Design review of an antibody Fv against CyaY

The target is CyaY, an iron-sulfur cluster assembly protein from Serratia proteamaculans. The site lies across its beta strands and adjoining loops.

Target sequence: MNDSEFHQLADQLMLNIEETLDDFDGDADIDYETNGGVMTLSFENGTKIVINRQEPLHQVWLATKTGGYHFNYRDGVWLCDRSDRAFYPLLSEAASAQAGEEVKFA

Starting Fv: VH: QVQLVQSGAEVKKPGSSVKVSCKASGYTFTNYDIHWVRQAPGQGLEWMGIIDPDRDLTYYNQRFKGRVTITADESTSTAYMELSSLRSEDTAVYYCARRDLELDALAYWGQGTLVTVSS VL: DIVMTQTPLSLSVTPGQPASISCRSSQSVNPLIQRLGLHWYLQKPGQSPQLLIYKTSNRASGVPDRFSGSGSGTDFTLKISRVEAEDVGVYYCMQSYTVQVTFGQGTKLEIK

Modelled complex:
Amino acid sequence: MNDSEFHQLADQLMLNIEETLDDFDGDADIDYETNGGVMTLSFENGTKIVINRQEPLHQVWLATKTGGYHFNYRDGVWLCDRSDRAFYPLLSEAASAQAGEEVKFA
Amino acid sequence: QVQLVQSGAEVKKPGSSVKVSCKASGYTFTNYDIHWVRQAPGQGLEWMGIIDPDRDLTYYNQRFKGRVTITADESTSTAYMELSSLRSEDTAVYYCARRDLELDALAYWGQGTLVTVSS
Amino acid sequence: DIVMTQTPLSLSVTPGQPASISCRSSQSVNPLIQRLGLHWYLQKPGQSPQLLIYKTSNRASGVPDRFSGSGSGTDFTLKISRVEAEDVGVYYCMQSYTVQVTFGQGTKLEIK
């Protein structure tokens, strides 16, 4: 993967998250803000989720209330470097916990 | 238990190269990046670079780009740092370190390798 | 490069007295990233660095509760409520919110 391919894939990941949240019709109030390649999700309970791209290693980094995770793009999927966990299921789990209702990303 | 065991001290002449090894144990080697950090006598810690052993992907501190090469051997669970065109100011203790994923900090350090560059 | 600036660079403290070390980041990125990516290390003489505080305020395993960390914006502080002889060494802050980590210059703590 070259830098241009990474940039495209990371942009698509960020866009997909924004579109999912823009279309979210649940009761929870989830705000998002993107600045300089960093996206912050803000939850009513005062907690946050941060999605950050790291160009030098072609990674997307995820920070949740419970931990930090680094993802590599492999065979069409963003996979955690320490486990077999995929990005969107992990984000969905964290966002659902912090929102207090199901929030699903895919 | 996570351990990083480094090769022994070396004495080198200016203009030569040094290759320091870092053997990892107690975890799956390809699941974690290895960082290299050096410390000149009486000085602070200076980050040199990182390798992702699974992708064989490296990133270097621009200060060292062109002189440092970081490699990894999956079969022996060993990372290597080679510094070329050595100068007297390269005299330092060289450390390998690994991040703890939950802490997101360099929690595991090798014992350090003293490299002395003298004529 | 993100520069971490520590003050003071040297500190001489009477046993039982408090100590405070500051660390400032040259760049503002995101408060959560900065809080989650700011760590403190103690390097005792002749030893490798040891993680002391992670994610601004969490003590690593085995670290006494006289050590505490805090931070706001780009400014972070390590405090020792009562300095003991075993606290001698060099303290470093480190940022890890980018692939290239950077350390502060170090603060040497000595006992008077």

Numbering is sequential along each chain rather than by an antibody scheme. Binder residues are labelled heavy or light, and all others are the target's. The site offers nonpolar surface at Val50, Pro56, Leu57 and Ala63, polar groups at Thr40, Gln54, His70 and Asn72, and charges at Lys48, Asp81 and Arg82. All structures and outcomes here come from comparing computed models, and none is measured. Each variant is judged against its parent, the best design up to that point.

1. Heavy arginine 99 to serine, light leucine 32 to phenylalanine and light valine 99 to leucine come together. The arginine bonds to His70 and Asp81, the original leucine touches Val50, and the valine meets Gln54, Pro56 and Leu57. Predicted binding is far weaker. The Fv cannot be placed reliably on the target, so no single replacement can be blamed.

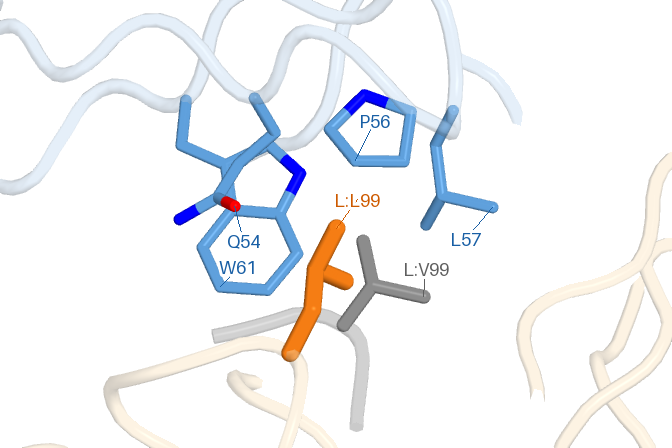
Light valine 99 to leucine near Gln54, Pro56, Leu57 and Trp61, with the old side chain gray, the new one orange and target residues blue. The close-ups each come from a single predicted structure, whose polar contacts are dashed; only those that persist from model to model count as bonds in the text.

2. Heavy proline 53 to isoleucine alters a CDR-H2 residue with no consistent target contact. The replacement is predicted to boost binding, and this variant becomes the parent. Isoleucine makes no consistent contact either, so any explanation is indirect: removing proline's backbone constraint may let the loop settle differently.

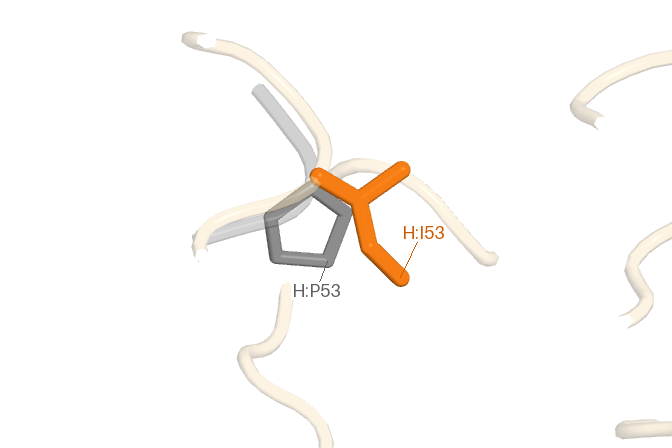
Heavy proline 53 to isoleucine, with no target residue near enough to draw.

3. Light leucine 32 to asparagine changes a CDR-L1 side chain resting on Val50 and Ala63. Predicted binding is much weaker. Asparagine only grazes Lys48 and Val50, and its polar amide is probably a poor cover for this nonpolar patch.

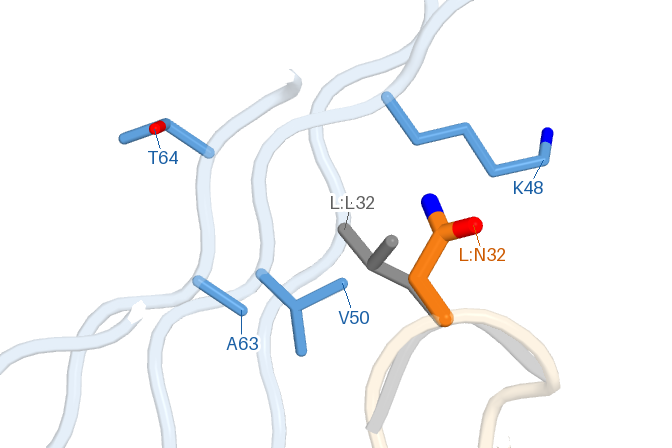
Light leucine 32 to asparagine near Lys48, Val50, Ala63 and Thr64.

4. Heavy arginine 55 to glutamate reverses the charge of a CDR-H2 residue that hydrogen-bonds to the target's Leu57 backbone and to Asn72, against which it also lies. This is predicted to diminish binding sharply. Glutamate forms a salt bridge with Arg74, which in this parent apparently cannot repay the lost contacts.

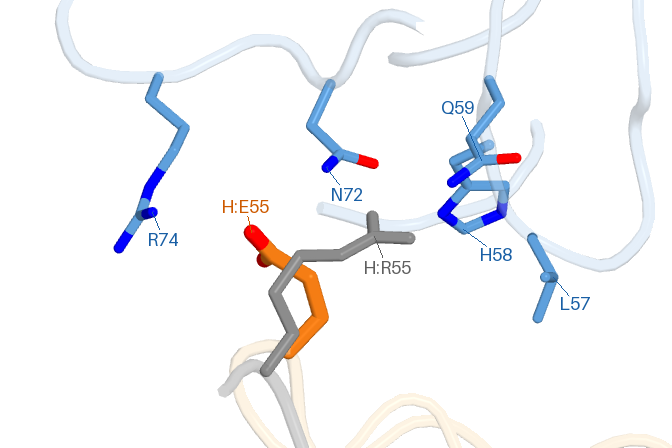
Heavy arginine 55 to glutamate near target Leu57, Asn72 and Arg74.

5. Heavy arginine 55 to phenylalanine puts a ring in place of the same partner of target Leu57 and Asn72. Again, predicted binding is far weaker. The ring lies against Asn72 and Arg74, and heavy Asp52 picks up a hydrogen bond to Asn72, but these seem not to substitute for arginine's bonds here.

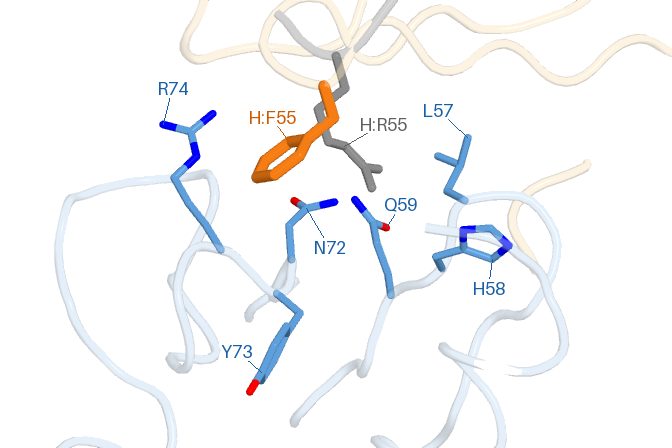
Heavy arginine 55 to phenylalanine near target Leu57, Asn72 and Arg74.

6. Heavy tyrosine 32 to asparagine shrinks a CDR-H1 residue that leans on Arg82. Predicted binding is stronger, and the replacement is carried forward. Asparagine has no lasting target contact, while heavy Asp104 takes over from heavy Arg99 in bonding to His70. Heavy Asp33 no longer sits close to Asp81, so relief of like-charge repulsion may contribute.

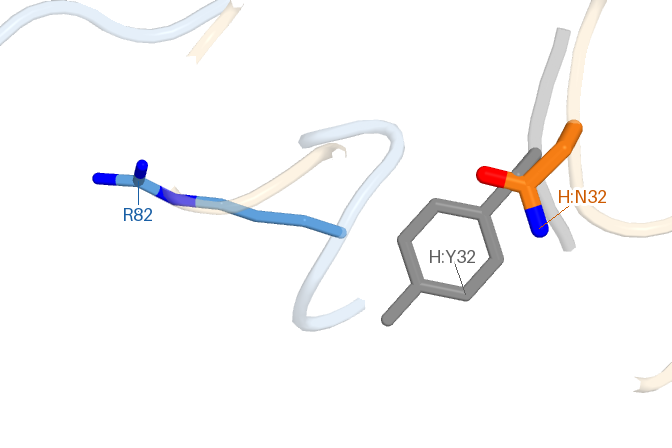
Heavy tyrosine 32 to asparagine beside Arg82.

7. Heavy leucine 57 to methionine lengthens a CDR-H2 side chain touching the target's Leu57. Predicted binding is essentially unchanged, and the parent stays. Methionine keeps that contact and also meets His58, suggesting that either nonpolar side chain serves.

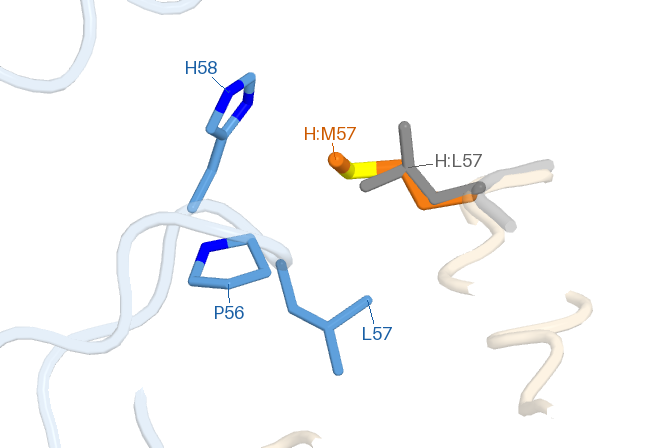
Heavy leucine 57 to methionine near target Pro56, Leu57 and His58.

8. Heavy aspartate 104 to lysine reverses the charge of the CDR-H3 residue now bonded to His70. The replacement is predicted to diminish binding. Lysine lies against His70 and pairs with Asp81, but the salt bridges from heavy Asp54 to Arg74 and heavy Glu102 to Arg82 disappear, as does the contact of heavy Ile50 with target Leu57. Those losses plausibly outweigh the new pair.

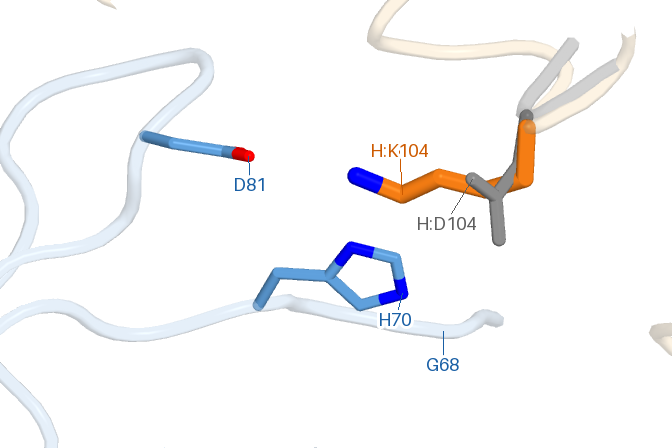
Heavy aspartate 104 to lysine near Gly68, His70 and Asp81.

9. Heavy arginine 55 to aspartate places a short acid where arginine bonds to Asn72 and the target's Leu57 backbone. Predicted binding is weaker. Aspartate merely brushes both residues, and new contacts from heavy Asp52 and heavy Asp54 appear insufficient to compensate.

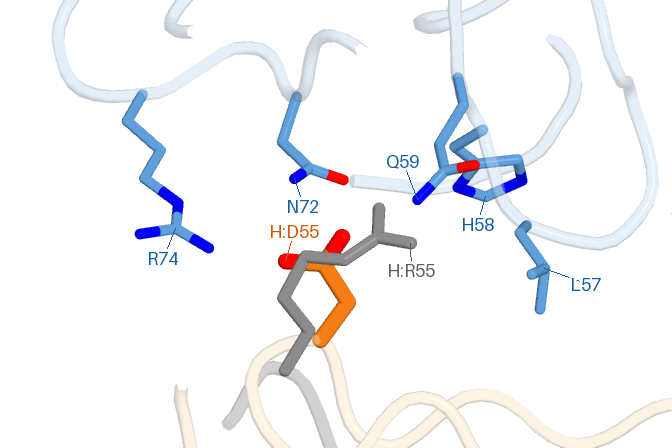
Heavy aspartate replacing arginine 55 near target Leu57, Gln59, Asn72 and Arg74.

10. This variant combines heavy aspartate 33 to arginine, heavy arginine 99 to isoleucine and heavy leucine 106 to phenylalanine. Of the old residues, only heavy Arg99 consistently engages the target, through a salt bridge with Asp81. Predicted binding is slightly stronger, and all three replacements enter the parent. Heavy Arg33 now supplies that bridge from CDR-H1, while neither new CDR-H3 residue holds a target contact. Moving the charge may help, but the three effects cannot be separated.

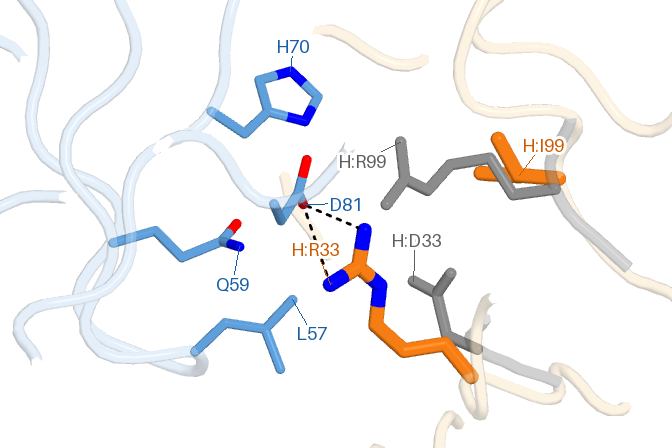
Heavy aspartate 33 to arginine and heavy arginine 99 to isoleucine near target Leu57, Gln59, His70 and Asp81.

11. Heavy arginine 55 to glutamate joins light asparagine 30 to aspartate and light leucine 32 to isoleucine. The arginine bonds to target Leu57 and Asn72, the asparagine bonds to Thr40 and touches Val50, and the leucine covers Val50, Ala63 and Thr64. Together the replacements are predicted to diminish binding. Glutamate pairs with Arg74 and aspartate with Lys48, but the hydrogen bonds are gone and isoleucine touches only Lys48. Uncovering the nonpolar patch may be part of the cost.

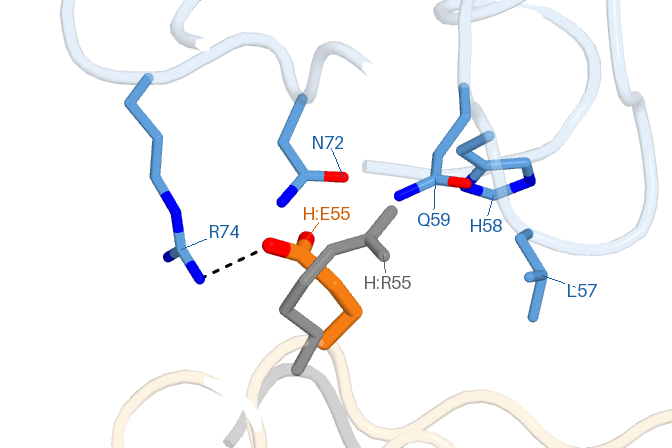
Heavy arginine 55 to glutamate near target Leu57, Asn72 and Arg74.

12. Heavy arginine 55 to glutamate now comes alone, removing the same partner of target Leu57 and Asn72. Predicted binding holds about level, and the parent is retained. Glutamate pairs with Arg74 just as in variant 4, so its contacts do not explain the milder outcome, and the need for arginine seems to depend on the surrounding sequence. The result also points to the two light replacements as the likely liability in variant 11.

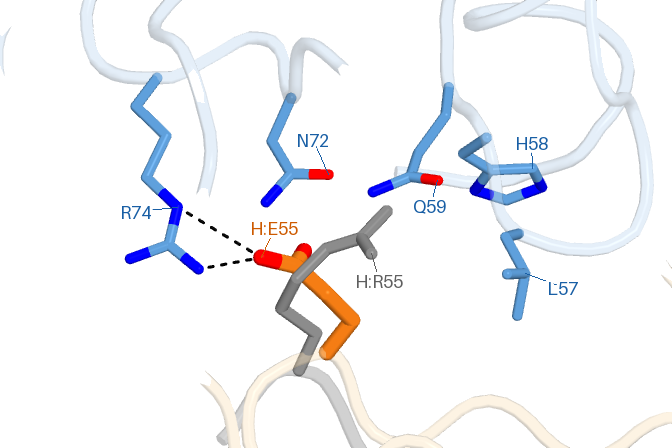
Heavy arginine 55 to glutamate amid target Leu57, His58, Gln59, Asn72 and Arg74.

13. Heavy tyrosine 59 to methionine, light leucine 36 to valine and light serine 96 to phenylalanine are combined. The tyrosine rests on Pro56, the leucine touches Ala63, and the serine just reaches Trp61. Predicted binding is much weaker. Methionine keeps Pro56 and phenylalanine settles against Trp61, but valine loses Ala63, and light Tyr97 loses its backbone hydrogen bond to Gln54. The altered side-chain sizes may shift the light chain, though no replacement is tested alone.

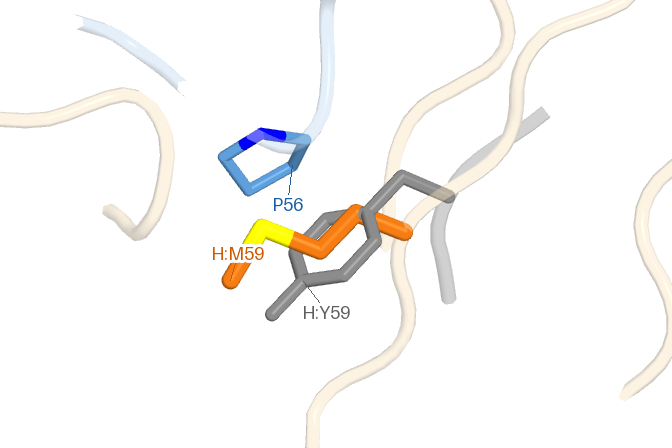
Heavy tyrosine 59 to methionine beside Pro56.

14. Heavy leucine 101 to proline changes a CDR-H3 residue lying against Asp81 and Arg82. There is little change in predicted binding, so the parent stands. Proline keeps only the Arg82 contact, which suggests that touching Asp81 from here adds little.

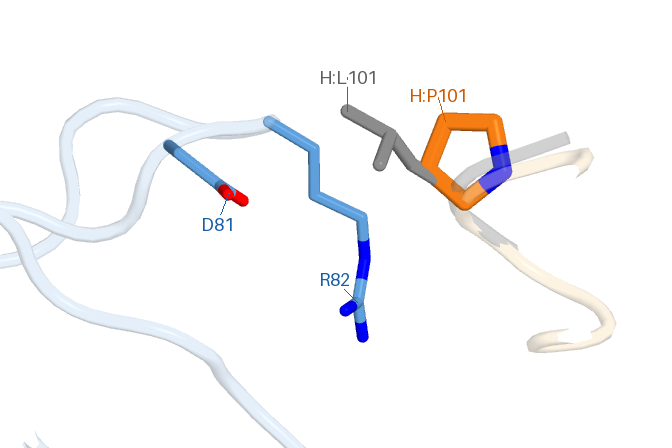
Heavy leucine 101 to proline near Asp81 and Arg82.

The best design is variant 10, whose interface is modelled with confidence and whose predicted binding is far stronger than that of the starting Fv. Its replacements are all in the heavy chain: tyrosine 32 to asparagine, aspartate 33 to arginine, proline 53 to isoleucine, arginine 99 to isoleucine and leucine 106 to phenylalanine.

Final Fv: VH: QVQLVQSGAEVKKPGSSVKVSCKASGYTFTNNRIHWVRQAPGQGLEWMGIIDIDRDLTYYNQRFKGRVTITADESTSTAYMELSSLRSEDTAVYYCARIDLELDAFAYWGQGTLVTVSS VL: DIVMTQTPLSLSVTPGQPASISCRSSQSVNPLIQRLGLHWYLQKPGQSPQLLIYKTSNRASGVPDRFSGSGSGTDFTLKISRVEAEDVGVYYCMQSYTVQVTFGQGTKLEIK

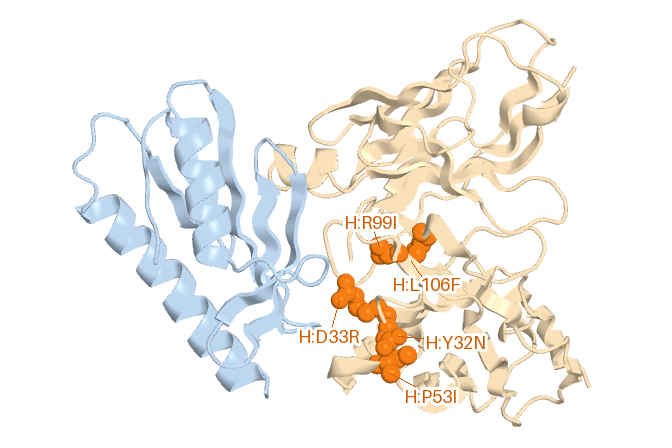
The final complex, with the target pale blue, the binder pale orange and side chains that differ from the start as orange spheres.

On the light chain, the predictions favor nonpolar cover for Val50 and Ala63, supplied by light Leu32, light Ile33 and light Leu36, with the clearest evidence for light Leu32. Hydrogen bonds from light Asn30 to Thr40 and from the light Tyr97 backbone to Gln54 accompany that cover. The target's Pro56 and Leu57 sit against nonpolar and aromatic side chains: light Val99, heavy Ile50, heavy Tyr59, and leucine or methionine at heavy 57.

Around Asp81 and Arg82, the predictions favor complementary charges, here heavy Arg33 and heavy Glu102. They also prefer asparagine to tyrosine at heavy 32 and isoleucine to proline at heavy 53, although neither holds a target contact. Arginine is the safest choice at heavy 55, with glutamate matching it only in the final background. The models argue against a small polar residue at light 32, and against giving up established contacts for a new salt bridge, a trade that brings no predicted gain at heavy 55 or heavy 104.